Designing a helical minibinder against a YHS domain protein

This site asked a binder to cover exposed aromatic and aliphatic side chains while also accommodating the charges and backbone polar groups scattered among them. Much of it lay in loops, and any polar group buried there would need a partner to replace the water it lost. The target was a YHS domain protein from Cytophagales, possibly a single domain of it. All structures and binding outcomes here were computed, and none was measured.

Target sequence: MKKILICLWLAGVTSSFAQTDLVRQKEYNLKKGIALEGYDPVSYFNGKPLEGESEFSTTYHGVTYRFATAENKKKFLSSPDQFEPAYGGWCAYAMGETGEKVKIDPETFKIIGGRLYLFYNFWGNNTLTDWNKNEPKLKDKGDRNWKKFVPGL

Starting binder sequence: MLEELLKFLEELQAELLAFMIAFKNDPKAKKNPKMYKYVLKQMSKMIFRIGVAIQKVEEAIEEEEEKKKKKQ

The predicted pose of the binder on its target:
Amino acid sequence: MKKILICLWLAGVTSSFAQTDLVRQKEYNLKKGIALEGYDPVSYFNGKPLEGESEFSTTYHGVTYRFATAENKKKFLSSPDQFEPAYGGWCAYAMGETGEKVKIDPETFKIIGGRLYLFYNFWGNNTLTDWNKNEPKLKDKGDRNWKKFVPGL
Amino acid sequence: MLEELLKFLEELQAELLAFMIAFKNDPKAKKNPKMYKYVLKQMSKMIFRIGVAIQKVEEAIEEEEEKKKKKQ
Repeated sequence: MKKILICLWLAGVTSSFAQTDLVRQKEYNLKKGIALEGYDPVSYFNGKPLEGESEFSTTYHGVTYRFATAENKKKFLSSPDQFEPAYGGWCAYAMGETGEKVKIDPETFKIIGGRLYLFYNFWGNNTLTDWNKNEPKLKDKGDRNWKKFVPGL
Repeated sequence: MLEELLKFLEELQAELLAFMIAFKNDPKAKKNPKMYKYVLKQMSKMIFRIGVAIQKVEEAIEEEEEKKKKKQ
């Protein structure tokens, strides 16, 4: 009885973790499993986005991040949720405006409430400019729209 | 063919950007500031929507390529 209940509990726990990884892999903005187009998520908080190196990488719940330095990798591993991008790394403007997953320019970003937000910025359309015109409303809508993709997270 | 659609959308985006630049530099357009601001905003929105469409077509091309690899 105890051994069967422990096995069922462990199977249930591992199944839940596998489902979390699969949802994140499906919904996050990834290229071959790599987030942020290979940019270092920690570097944004130092004020300058840096491209990560393949030798400094980790996979966190199905999402692979690259880092510019071993130090930044260590910082991420100590507090991964702090450094992950909002909305899975999709454009925050599009998530707020329409709830769509739209690619980003990894150089166009904003730190809001200690969280990394990223933006589409191509063909003369810098959506960070549009975001700044109505940030409180767009952030509220973006938070609700993103929850629709990742409801159990 | 998805590659032909992609080429069409990219050409459309480039043409619309060229028209938007010409519109921004037209002194006659600026004589009506409400119309100028409105049309410029609509052109910018159209370019953005074409960019989203390009992304969706690129994703569909990638999906087709993955299916071909799995059929090996």

The starting model used the binder's first and third helices. From helix 1, Q13 and L17 lay against target W123, with Q13 also hydrogen bonding to it. From helix 3, S44 hydrogen bonded to target N125, F48 rested on target V102, Y120 and T127, and R49 formed a salt bridge with target E100. Binder V52 met target V102, while binder Q55 lay over target V102 and K103 and hydrogen bonded to the backbone of K101 and K103. Each mutant was made from the running best, initially this design, and compared with it.

The first mutant, L17H, F48M, R49G and K56P, was a far poorer predicted binder. It had no reliable docked arrangement. The edits altered the contact with target W123, removed an aromatic ring and the charge paired with target E100, and put a proline in helix 3. Any of these could have hurt.

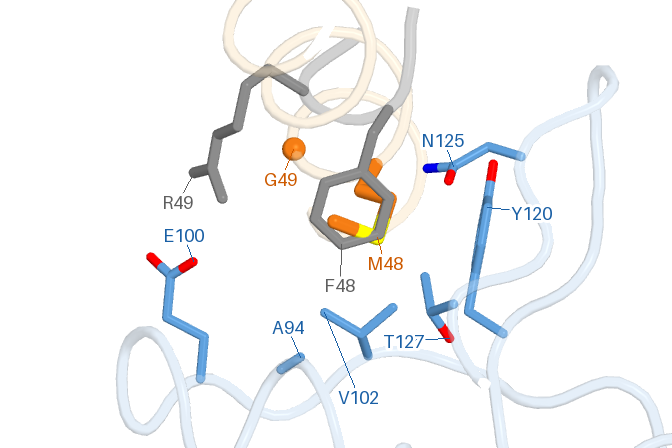
Binder edits F48M and R49G near target E100, V102, Y120 and T127, with old side chains gray, new ones orange and target residues blue. Here and below, any dashes link polar atoms that lie close in one sampled model; the text goes by what most predictions agree on, which may be fewer bonds.

With E59S, computed binding went down. The helix 3 glutamate had only grazed target W90, and serine made no lasting contact. Binder K56 gained a salt bridge to target E100, so the contacts did not readily explain the decline.

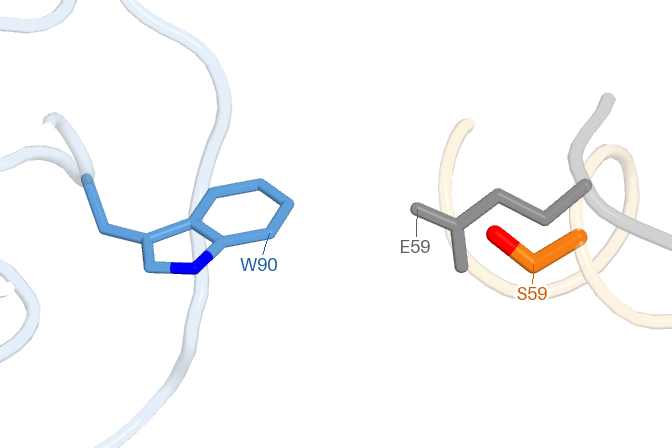
Binder edit E59S beside target W90.

A14E, L17F, G51R and E59Q together sent computed binding far down. The complex could not be modelled with confidence. Binder A14 had been near target W123 and binder G51 near target Y120, so larger, charged residues may have crowded those rings, although no edit was isolated.

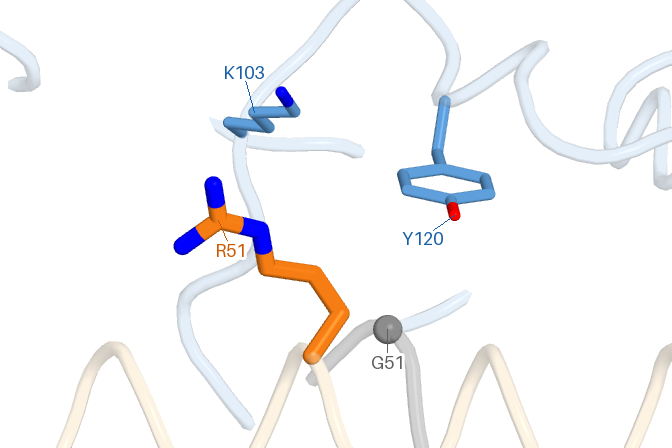
Binder edit G51R with target K103 and Y120.

I47G gave a better predicted binder and became the running best. The helix 3 isoleucine had brushed target W123 and N125, and glycine made only marginal contact with Y120 and N125. Next door, however, binder F48 now reached target Y93. Glycine usually costs helix stability, but removing the branched side chain may have let this helix settle more snugly.

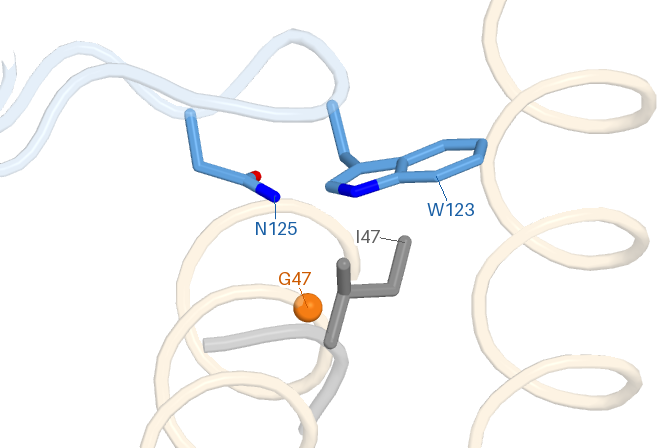
Binder edit I47G near target W123 and N125.

S44N left computed binding about level and was not kept. Asparagine preserved the serine's hydrogen bond to target N125 and added one involving backbone. Either small polar residue seemed adequate here.

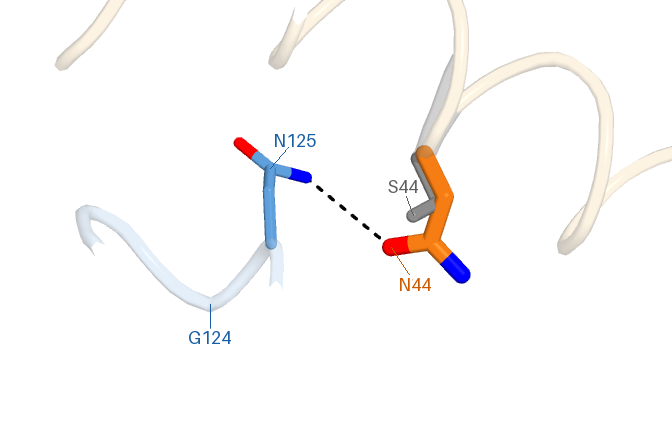
Binder edit S44N with target G124 and N125.

Q55I made a much poorer predicted binder. No trustworthy pose emerged. Isoleucine is hydrophobic enough for target V102, but it lacks the amide with which glutamine had bonded to the backbone of target K101 and K103, a likely reason for the loss.

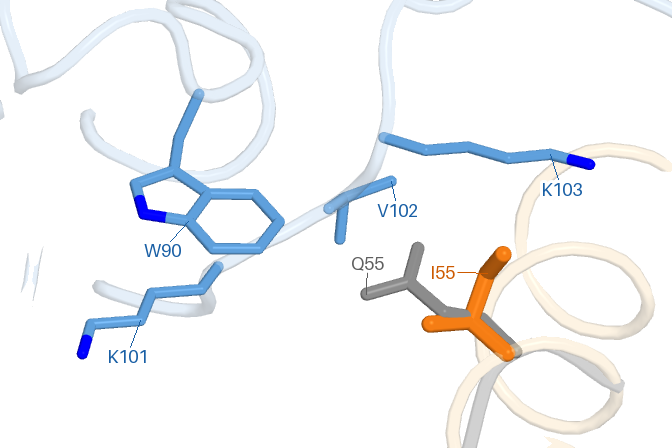
Binder edit Q55I, laid onto the earlier design's pose, with target W90, K101, V102 and K103.

For G47V, F48L, G51Y and Q55M, computed binding fell steeply. The binder's placement became uncertain. This mutant added bulk at both glycines near target Y120, removed the ring from the hydrophobic patch and gave up the amide at binder position 55, leaving several possible causes.

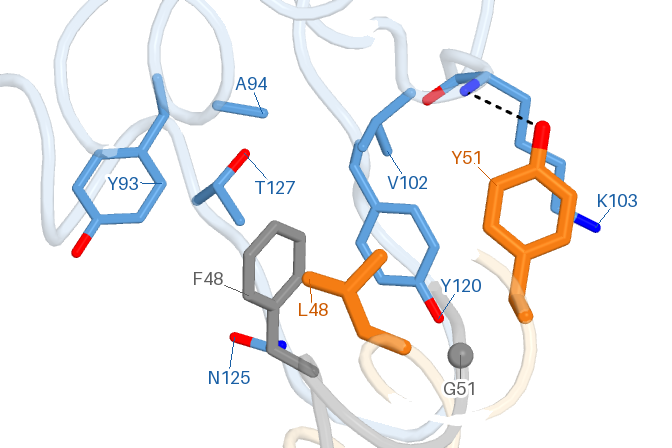
Binder edits F48L and G51Y among target Y93, V102, K103, Y120 and T127.

Combining L17F, F19E, M20R and E65K raised computed binding, and all four passed into the running best. Binder F17 lay against target W123 as leucine had, now offering ring against ring. Binder M20 had only skimmed target G124 and N125, whereas arginine rested on G124 and hydrogen bonded to its backbone. Binder positions 19 and 65 had no persistent target contact before or after. Elsewhere, binder A14 closed against W123 and binder K56 paired with target E100, while Q13 lost its hydrogen bond. The helix 1 contacts offered a plausible explanation, but the gain belonged to the set. L17F had also appeared in a much poorer predicted binder, which shows how little a combination says about each member.

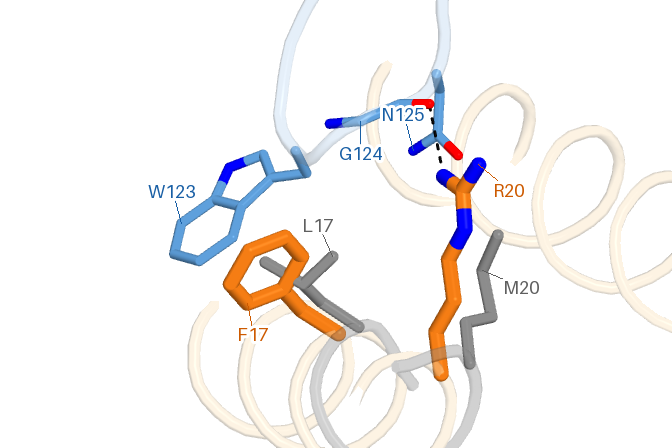
Binder edits M20R and L17F beside target W123, G124 and N125.

The mutant carrying F17L and R49F was a far poorer predicted binder. Leucine still met target W123, but binder A14 no longer did, and binder R20 stopped resting on target G124. F49 leaned on target T98 in place of the salt bridge to E100. Binder F48 gained target A94, and a close approach between binder K41 and target K133, both positive, disappeared. These apparent benefits seemed too small to offset the losses, which could not be assigned to one edit.

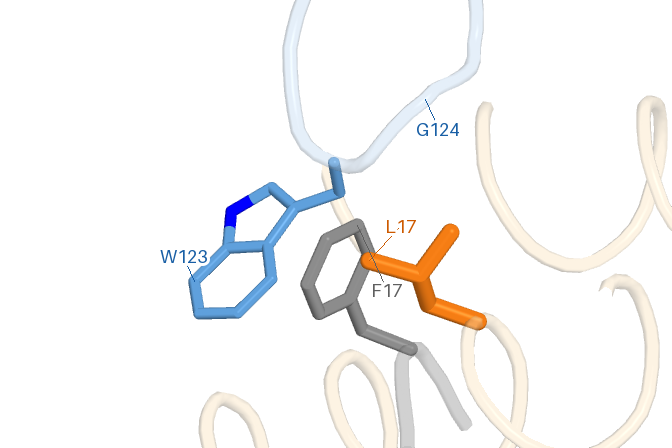
Binder edit F17L with target W123 and G124.

R20H, R49D, G51N and V52T lowered computed binding sharply. The prediction offered no dependable complex. Aspartate would be expected to repel target E100, histidine lacks arginine's reach toward target G124, and the other edits brought polar groups toward target Y120 and V102. Their effects could not be separated.

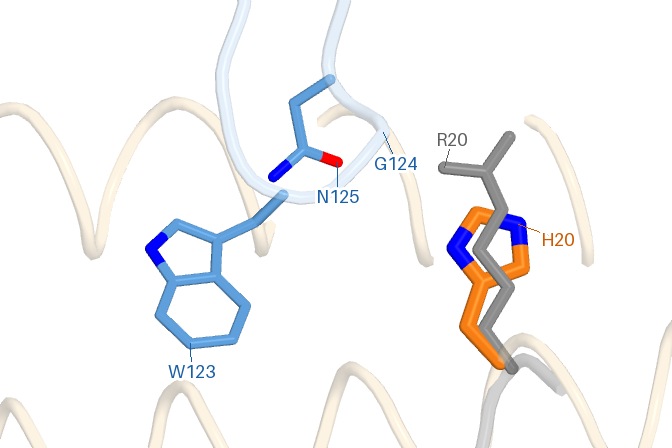
Binder edit R20H, laid onto the earlier design's pose, with target W123, G124 and N125.

R49A with Q55Y also yielded a much poorer predicted binder. Its docking was unresolved. Alanine could not pair with target E100, and tyrosine, despite its hydroxyl, was probably a poor geometric substitute for the amide along the target backbone.

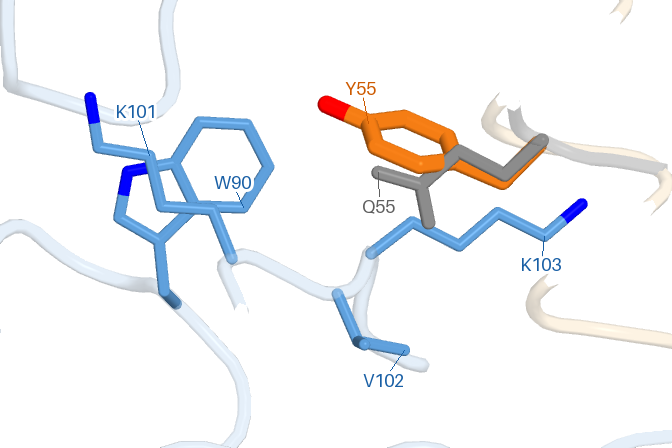
Binder edit Q55Y, laid onto the earlier design's pose, with target W90, K101, V102 and K103.

After F17Y and Q55L, computed binding dropped a long way. Again the pose was unreliable. Tyrosine added a hydroxyl to the ring that had faced target W123, and leucine could not bond to the target backbone. Given the Q55I result, the second edit may have sufficed, so this said little about tyrosine.

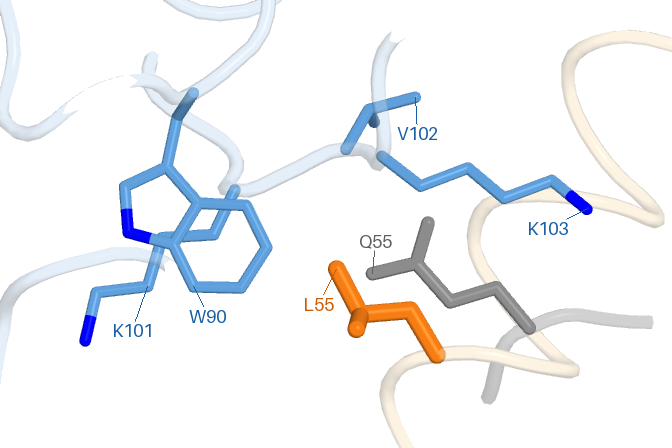
Binder edit Q55L with target W90, K101, V102 and K103.

Q13R made no real difference to computed binding, and glutamine stayed. Arginine lay against target W123 much as glutamine had, although binder A14 lost its contact there. The long stem of either residue could presumably cover the ring.

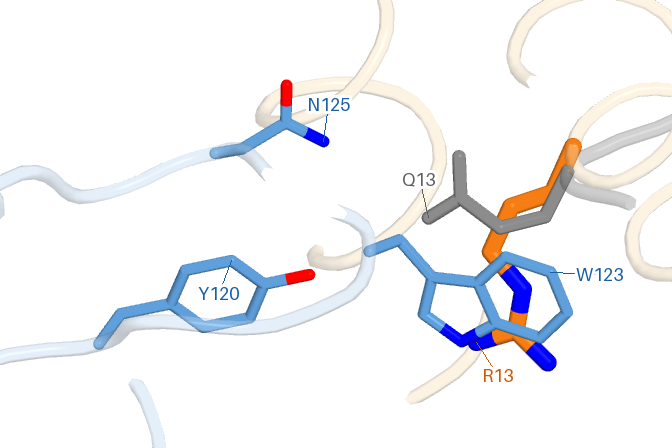
Binder edit Q13R near target Y120, W123 and N125.

K45Y was about as good a predicted binder as the running best and was not adopted. The helix 3 lysine had had no regular partner, and tyrosine only glanced off target Y93, E97 and T98. Binder F48 exchanged target V102 for A94, suggesting a rearrangement with no net benefit.

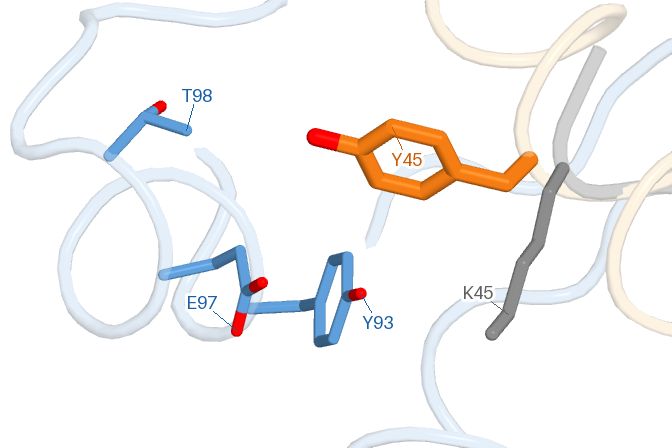
Binder edit K45Y with target Y93, E97 and T98.

With M1S and K56R, computed binding went up, and both joined the running best. The binder's first residue stayed clear of the target in either form. At binder position 56, lysine's salt bridge to target E100 gave way to a hydrogen bond from arginine to the backbone of target K101. Guanidinium is a good donor to backbone carbonyls, making this the likelier contributor, though it was not tested alone.

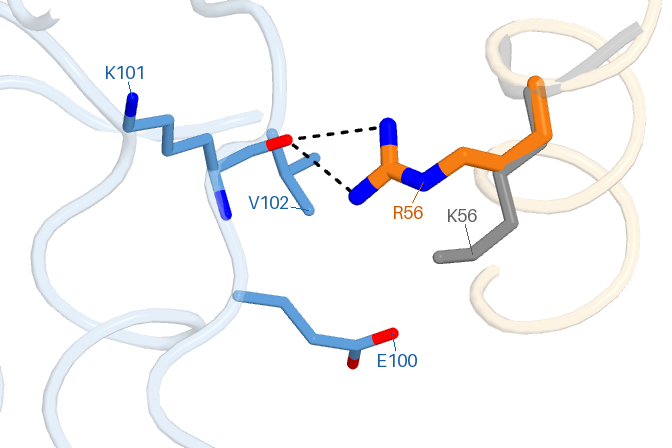
Binder edit K56R with target E100, K101 and V102.

F17G and V52I produced a far poorer predicted binder. Glycine lost hold of target W123, as did binder A14, and binder S44 lost its hydrogen bond to target N125. Isoleucine kept valine's contact with target V102, and binder Q55 gained contact with target K103. The uncovered tryptophan looked the more probable cause, without clearing V52I.

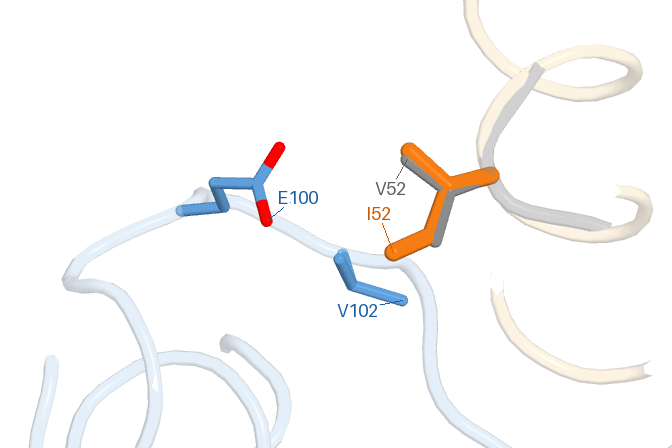
Binder edit V52I beside target E100 and V102.

Q13K plus F48W drove computed binding far down. No convincing bound model resulted. Since binder position 13 had tolerated arginine, I suspected the tryptophan, which may have been too large for the space among target Y93, V102, Y120 and T127.

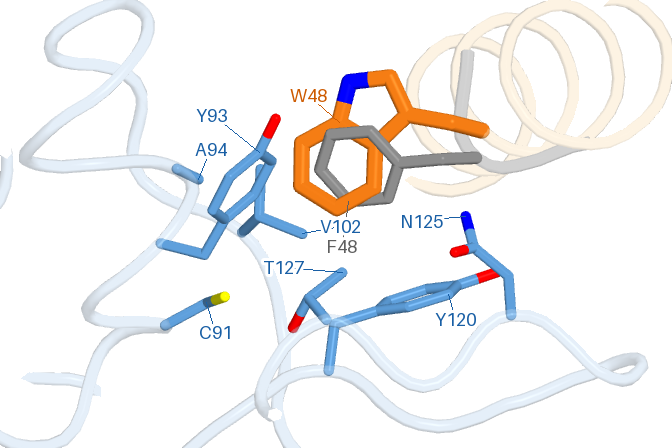
Binder edit F48W among target Y93, V102, Y120 and T127.

Q55M on its own was a much poorer predicted binder. Methionine still lay against target V102 and also K103, but the hydrogen bonds to the backbone of K101 and K103 were gone. Binder Q13 regained its bond to target W123, while binder R20 lost one it had been making to target N125. Together with Q55I, this suggested that hydrophobic contact could not replace the glutamine's amide.

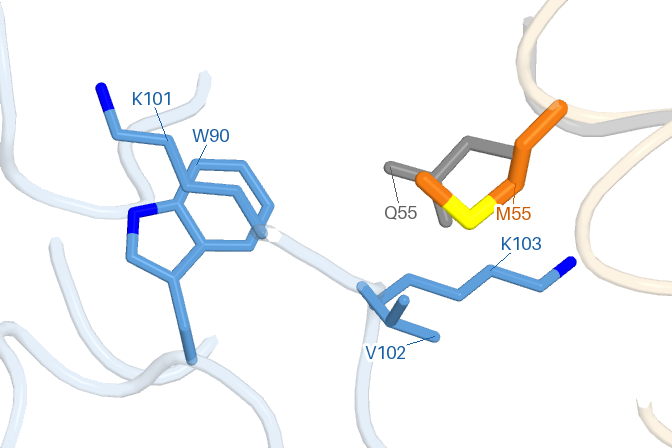
Binder edit Q55M with target W90, K101, V102 and K103.

The overall best design carried M1S, L17F, F19E, M20R, I47G, K56R and E65K. It was a far better predicted binder than the start, with a confidently modelled interface.

Final binder sequence: SLEELLKFLEELQAELFAERIAFKNDPKAKKNPKMYKYVLKQMSKMGFRIGVAIQRVEEAIEEEKEKKKKKQ

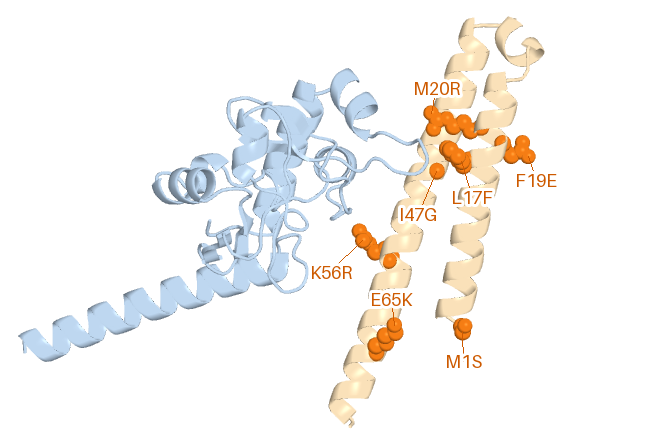
The whole final complex, with the target pale blue, the binder pale orange and side chains that differ from the start as orange spheres.

For this target, the predictions favored hydrophobic contacts bordered by hydrogen bonds to loop backbone. The clearest preference was glutamine at binder position 55, bonding to target K101 and K103, and every mutant that replaced it had much lower computed binding. Binder F48 covered target Y93, V102, Y120 and T127, binder V52 added to the cover of V102, and binder R49 paired with target E100, although none was edited alone. Glycine was favored over isoleucine at binder position 47.

At target W123, the favored design offered phenylalanine at binder position 17, alanine at 14 and a long polar residue at 13. Arginines at binder positions 20 and 56 reached the backbone of target G124 and K101, and serine or asparagine at 44 served target N125. The predictions argued against losing the amide at binder position 55 or shortening E59 to serine. More tentatively, since the evidence came from combined edits, they argued against crowding binder position 51, resizing F48, removing the positive charge at 49 or leaving target W123 uncovered.